# Side-chain replacements in a nanobody against a dihydroneopterin aldolase

The target was 7,8-dihydroneopterin aldolase/epimerase/oxygenase from an unclassified Nitratiruptor.

Target sequence: MEYTIRLEQLYFDAIIGILPQERSNPQPLEIFLEVVYEKKEDFVDYALLETLILHHFQERRFQLLEEALEETLFLIKKRFPSVKKATMRIKKPTILSHCVPSVSLSLNFS

Starting nanobody, numbered sequentially along the chain: QVQLQESGGGLVQAGGSLRLSCAASGRTNHIIEMGWYRQAPGKERELVATIDVEDILKYADSVRGRFTIARDNAKNTVYLQMNSLNPEDTAVYYCNAKRIFNRRGETEDYWGQGTQVTVSS

The predicted pose of the binder on its target:
């Protein structure tokens, strides 16, 4: 049986980006995650997903959003082998004056 | 905010085994690492083994191959299986948890009260 877990507005500060001020100043991020998994015995724990993402961003201090997306989705698959598909979107709400830029990635692990 | 309860310590003969258990309760969301440290009389507290939320393990060189750390996420519990114990393993063993407490990713350490492990010759 397949289940979908969503983290709709995961909000935290992280060092991310290539600009000098980004390398030294945490900025707010807003993250969307959708994970489709096939349940055999255990559910995927959404609280653990939240903690995993938060910790990984704090440790990696990513430069590129694309790198953050790729690494984090593969980490989720590694940590939760039952995951079949995952989509993540990262927004930087405060980096631009007139819009909120974002990048997303969808992967199918089937 | 996080309470840690250790169990499983005691007296054992050299070559024996013990299994320590540490259950976390309270504000356990955002715990990113749990593990075990030990302190023998007159010595500094030293790392024994840790496991983080990405399942990365760390062991002190002195216990590698003899001790195994494992985690049960459903129960917020970590275990330390201690095999081939020798008298140098005698110490108070403390459970530790690291928890992120703010949106900047800063952490706090929480400690249990400790459990005595005594290995006799």
């Amino acid at each position: 049986m397949e289940y979908t877990i969503r983290l709709e507005q995961l909000y935290f500060d992280a060092i991310i980006g290539i600009l000098p001020q980004e390398r030294s100043n945490p900025q707010p991020l807003e993250i969307f995650l959708e994970v489709v998994y096939e349940k055999k015995e255990d559910f995927v724990d959404y609280a653990l997903l939240e903690t995993l993402i938060l910790h990984h961003f704090q440790e990696r201090r990513f430069q590129l959003l694309e790198e953050a997306l790729e690494e984090t989705l593969f980490l989720i698959k590694k940590r939760f082998p039952s995951v079949k598909k995952a989509t993540m979107r990262i927004k930087k709400p405060t980096i631009l004056s007139h819009c909120v830029p974002s990048v997303s990635l969808s992967l199918n692990f089937s | 905010q996080v309470q840690l309860q250790e169990s499983g310590g005691g007296l054992v003969q050299a070559g024996g085994s013990l299994r320590l258990s540490c259950a976390a309760s309270g504000r356990t969301n955002h715990i990113i690492e749990m593990g075990w440290y030990r302190q023998a009389p007159g010595k500094e507290r030293e790392l024994v083994a840790t496991i983080d939320v990405e399942d990365i393990l760390k062991y002190a060189d002195s216990v590698r191959g003899r001790f195994t750390i494992a985690r049960d996420n459903a129960k917020n519990t970590v275990y330390l299986q201690m095999n081939s114990l020798n008298p140098e393993d005698t110490a108070v063993y403390y459970c530790n948890a690291k928890r992120i407490f703010n949106r900047r990713g800063e952490t706090e350490d929480y400690w249990g009260q400790g459990t005595q492990v005594t290995v006799s010759s």

All structures and effects on binding described here were computed, not measured.

## 1. I100F + R104Y

In the binder's CDR3, I100 rested against target L54, while R104 only grazed target D13, P26 and Q58. Replacing both probably cost affinity, according to the prediction.

F100 reached target H55 as well as L54, and Y104 lay against D13. However, binder E54 lost target L52, and binder R103 stopped packing against D13. The rings may have gained their contacts at the expense of existing ones.

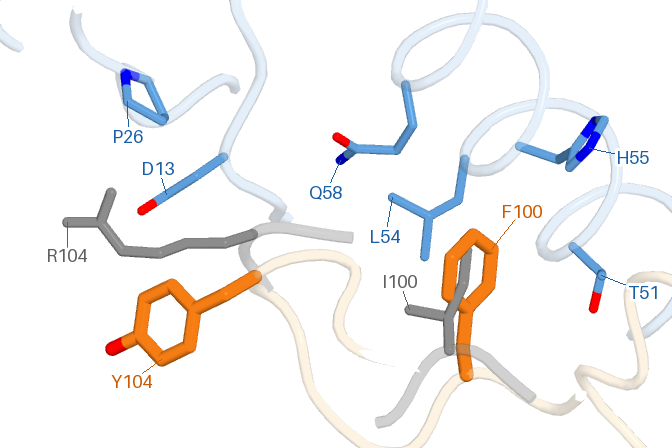
I100F + R104Y near target D13, L54 and H55, with old side chains gray, new ones orange and target residues blue. Dashes in these pictures mark polar contacts in a single prediction; some don't hold up in repeat predictions, and the text doesn't count them.

## 2. E54V + D55W + R104H

In CDR2, binder E54 lay against target L52, H55, H56 and L75 and hydrogen-bonded to H56, while D55 formed a salt bridge with target R79. R104 was peripheral. These replacements greatly loosened the predicted grip.

No reliable pose emerged. Valine and tryptophan could not reproduce the carboxylates' interactions, a plausible but unisolated cause.

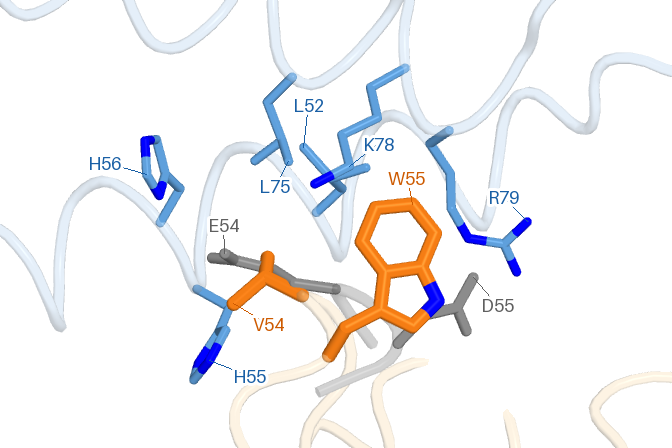
E54V + D55W near target H55, H56 and R79.

## 3. D52E + V53N

Binder D52 brushed target H55. V53 nestled against target L52 and H55, with a backbone hydrogen bond to R79. Computed affinity fell far below that of the working design.

The mutant could not be placed with confidence. A polar amide probably suited the surface around target L52 poorly, though the longer E52 may have contributed.

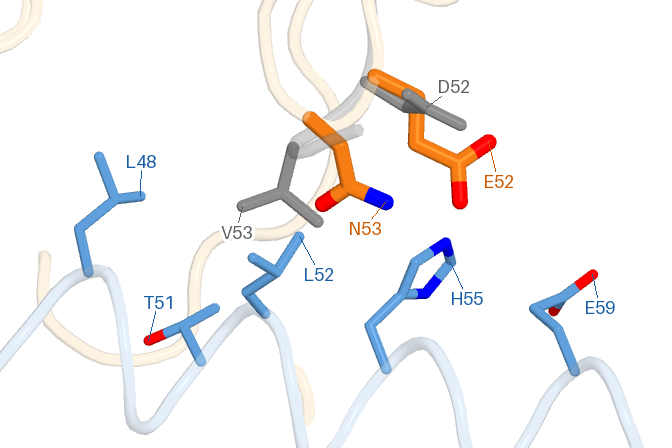
D52E + V53N laid onto the earlier pose, near target L52 and H55.

## 4. V53I + R104S + G105S

Binder V53 sat against target L52 and H55, while R104 and G105 barely reached the target. This mutant was predicted to be a worse binder than the working design.

I53 added target L48 and T51, and S105 hydrogen-bonded to target Q58. Perhaps outweighing these gains, position 53 lost its backbone bond to target R79, binder D55 lost its salt bridge, and binder E54 left target L52.

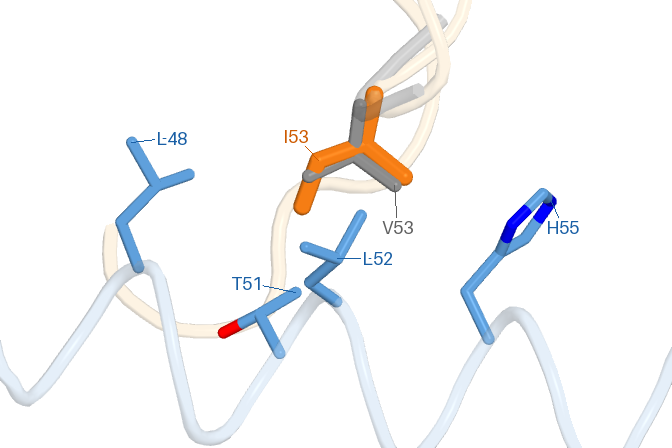
V53I near target L48, T51, L52 and H55.

## 5. H30G + R103K

In CDR1, binder H30 touched target E50 and T51, hydrogen-bonding to both. R103 lay against target D13, joined backbone to backbone. According to the prediction, the pair made the binder better at holding the target, and it became the working design.

G30 gave up E50 but kept the backbone bond to T51. K103 preserved the D13 bond and also reached target F12. The histidine side chain thus seemed dispensable, although neither replacement could be credited alone.

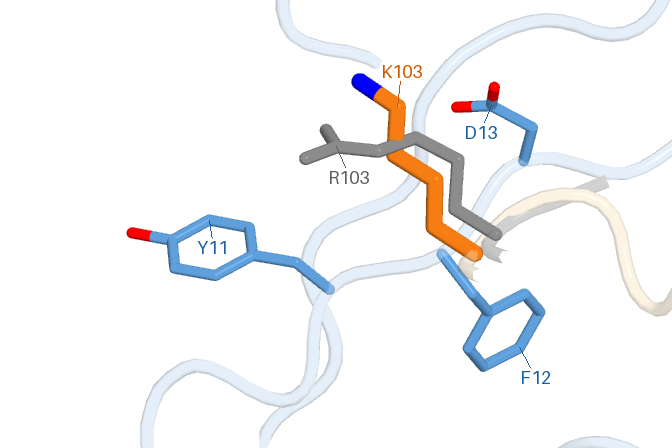
R103K beside target Y11, F12 and D13.

## 6. I32S + V53I

Binder I32 and V53 both leaned on target H55, and V53 also touched L52. The computed result was a gain in affinity, and both replacements were carried forward.

S32 still touched H55. I53 extended to target T51, this time keeping the backbone bond to R79. Binder E54 gained a hydrogen bond to target H55, and K103 a salt bridge with target D13. Isoleucine may have filled the site better, but its opposite outcome in mutant 4 showed that the accompanying replacements mattered.

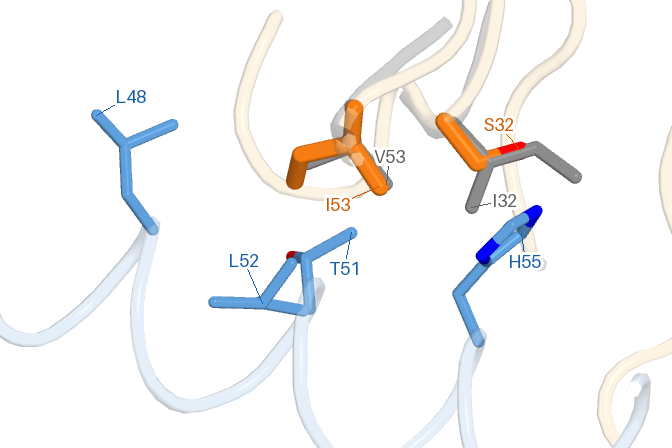
I32S + V53I near target T51, L52 and H55.

## 7. N102Y

Binder N102, in CDR3, made only glancing contact with target L54. Tyrosine here loosened the modelled grip severely.

Y102 lay against target L10 and E50, and binder D52 gained a hydrogen bond to target H55. But binder I53 and N73 lost their hydrogen bonds to target R79, and K103 no longer packed against target D13. Accommodating the ring apparently disturbed distant contacts.

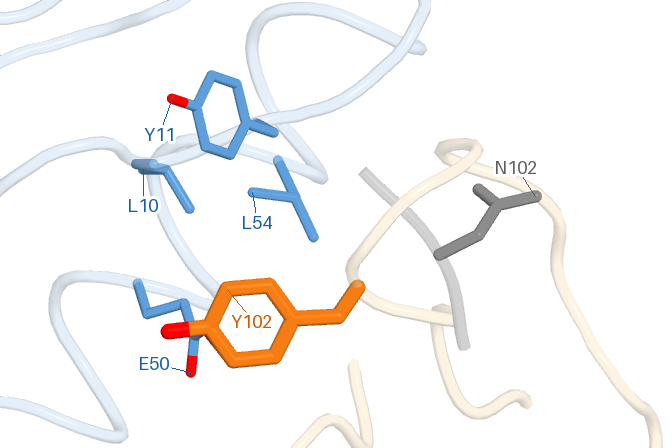
N102Y near target L10, E50 and L54, with the old binder laid onto the new pose.

## 8. I53V + K103R

Binder I53 touched target T51, L52 and H55, and K103 held target D13 through a backbone bond and a salt bridge. Restoring the original residues sharply decreased predicted affinity.

The pose shifted: V53 moved to target L75, K78 and R79, and R103 left D13 for a backbone bond to T51. Both residues had been accommodated in the starting design, so their effect probably depended on the changes since made in CDR1.

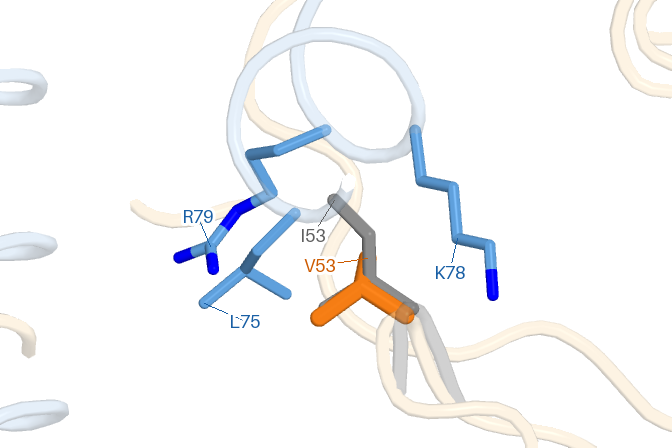
I53V near target L75, K78 and R79, with the old binder laid onto the new pose.

## 9. I53D

The side chain of binder I53 fitted against target T51, L52 and H55. The aspartate mutant was predicted to be a far worse binder than the working design.

No dependable pose was found. Burying a carboxylate against leucine would cost hydration with little in return. Made alone, this replacement supported the inference from mutant 3 that position 53 needed a nonpolar side chain.

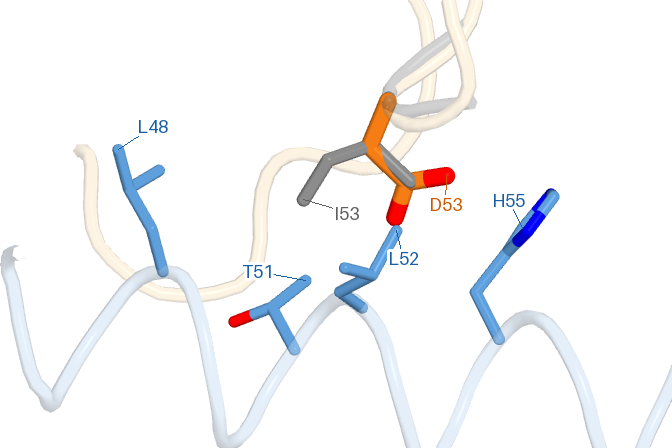
I53D laid onto the earlier pose, near target T51, L52 and H55.

## 10. S32Y + E54W

Binder S32 touched target H55, while E54 hydrogen-bonded to target H55 and H56 and rested on L75. In the prediction, these replacements left the binder much worse at holding the target.

Its position on the target became uncertain. Large rings may have crowded H55, and tryptophan removed the glutamate's hydrogen-bond acceptors.

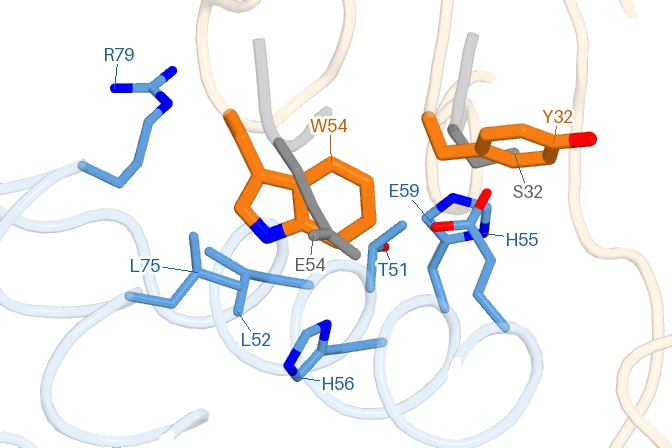
S32Y + E54W around target H55, H56 and L75.

## 11. G105L

Binder G105, lacking a side chain, only skimmed target L54 and Q58. Leucine brought a predicted gain in affinity and joined the working design.

L105 settled against target F12, L54 and Q58 and made a backbone hydrogen bond to Q58. Covering this largely hydrophobic patch apparently outweighed the loss of binder K103's packing and salt bridge with target D13.

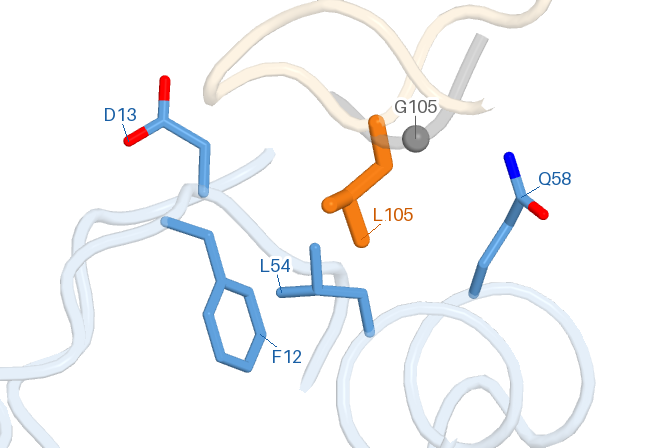
G105L beside target F12, L54 and Q58.

## 12. G30H + K103F + R104K

Binder G30 and K103 made backbone bonds to target T51 and D13, respectively, and R104 grazed D13. These replacements weakened the computed grip.

Both backbone bonds survived, H30 regained target E50, and K104 remained peripheral. Binder I53, however, lost its backbone bond to target R79. That loss may have mattered, but the local contacts did not explain the decline.

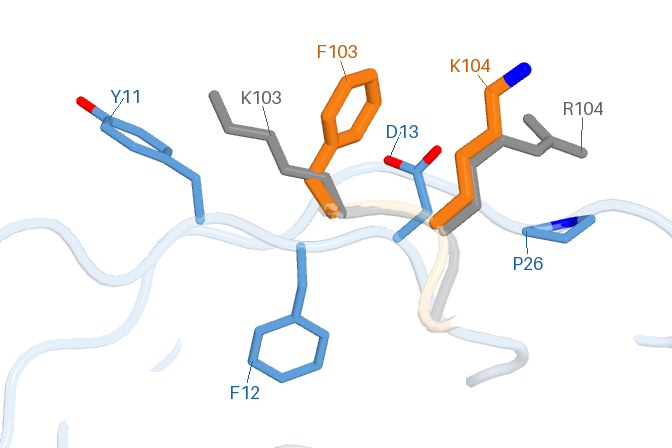
K103F + R104K near target F12, D13 and P26.

## 13. S32D + L105M

Binder S32 sat against target H55, and L105 covered target F12, L54 and Q58. Predicted affinity dropped steeply relative to the working design.

No convincing pose remained. Because methionine kept position 105 hydrophobic, the new charge at position 32 was the likelier cause, though it was not tested alone.

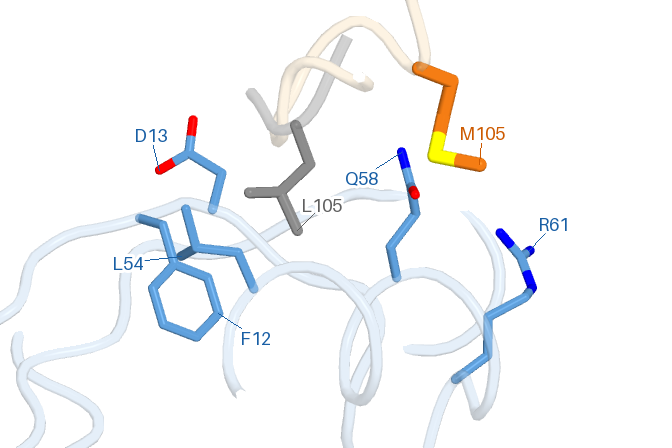
L105M laid onto the earlier pose, near target F12, L54 and Q58.

## 14. E54D + K103R

Binder E54 hydrogen-bonded to target H55 and H56, and K103 met the backbone of target D13. Although both charges were conserved, the mutant was expected to bind far less well than the working design.

It had no trustworthy pose. Aspartate may have been too short to reach the histidines, but K103R had also featured in the decline of mutant 8.

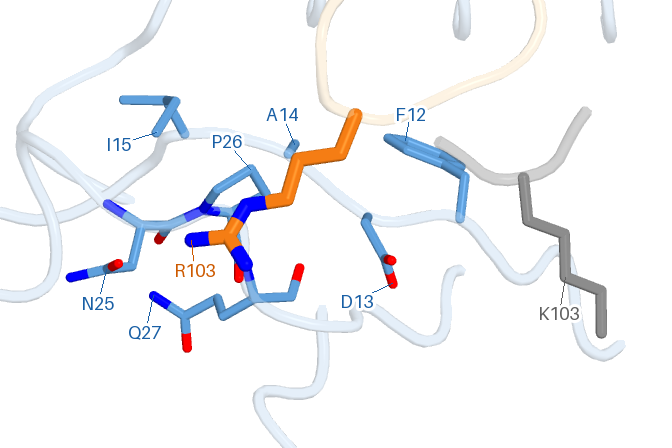
K103R laid onto the earlier pose, near target F12, D13 and P26.

## 15. E54R + L57K + L105V

Binder E54 contacted target H55, H56 and L75, L57 in CDR2 had no lasting contact, and L105 covered the patch at target F12. The prediction had this mutant holding the target better, and it became the working design.

R54 kept a hydrogen bond to H56, lost the one to H55, and additionally reached target L52 and E59. V105 retained the patch without the backbone bond to Q58, and K57 made no steady contact. Arginine's reach and its charge near E59 plausibly helped, though its contribution was not isolated.

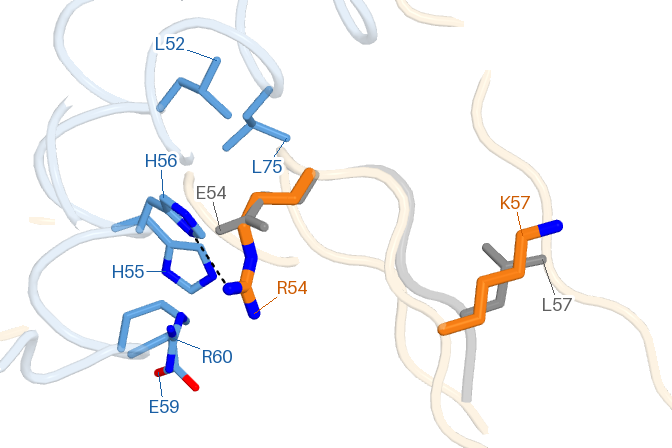
E54R + L57K, with target H55, H56, E59 and L75.

## 16. R54L + I100P

Binder R54 stretched across target L52, H55, H56, E59 and L75, and I100 lay on target L54 and H55. The predicted outcome was a large loss of affinity.

The mutant could not be positioned reliably. Leucine lacked arginine's reach and hydrogen-bonding group, and proline may have distorted CDR3.

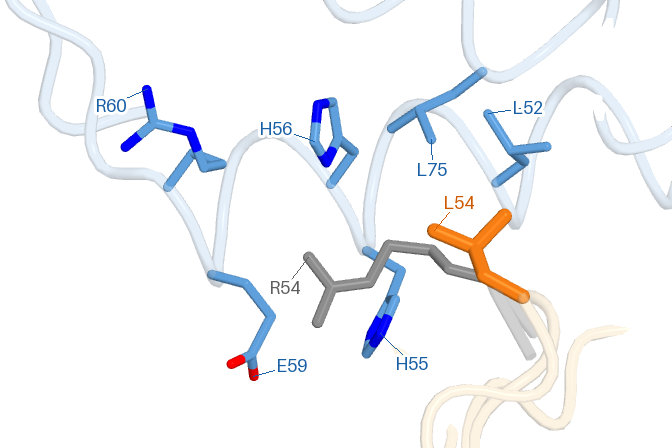
R54L near target H55, H56 and E59.

## What the predictions favored

Mutant 15 was the best design overall, with a confidently modelled interface and far better predicted binding than the start. It carried H30G + I32S + V53I + E54R + L57K + R103K + G105V.

Final sequence: QVQLQESGGGLVQAGGSLRLSCAASGRTNGISEMGWYRQAPGKERELVATIDIRDIKKYADSVRGRFTIARDNAKNTVYLQMNSLNPEDTAVYYCNAKRIFNKRVETEDYWGQGTQVTVSS

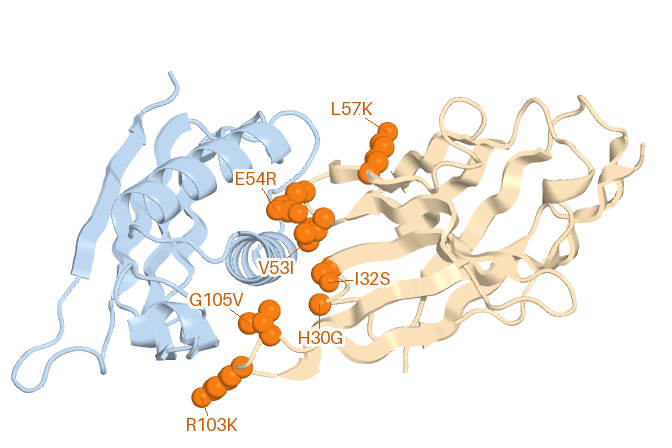
The final complex, with the target pale blue, the binder pale orange and side chains that differ from the start as orange spheres.

The interface centered on the target helix bearing T51, L52, L54, H55 and H56. Against it, the predictions favored isoleucine at binder position 53 and a long, hydrogen-bonding side chain at 54, with arginine in the best design. Serine at 32 and aspartate at 52 met target H55, while glycine sufficed at 30. In CDR3, they favored keeping I100 on target L54, a backbone bond from K103 to target D13, and leucine or valine at 105 over target F12 and L54.

The predictions disfavored aspartate at binder position 53, tyrosine at 102, and losing the backbone bond from 53 to target R79. Mutants with short or hydrophobic residues at 54, tyrosine or aspartate at 32, or proline at 100 also fared badly, though always alongside other replacements. New contacts were generally favored only when those around target H55 and R79 were largely preserved.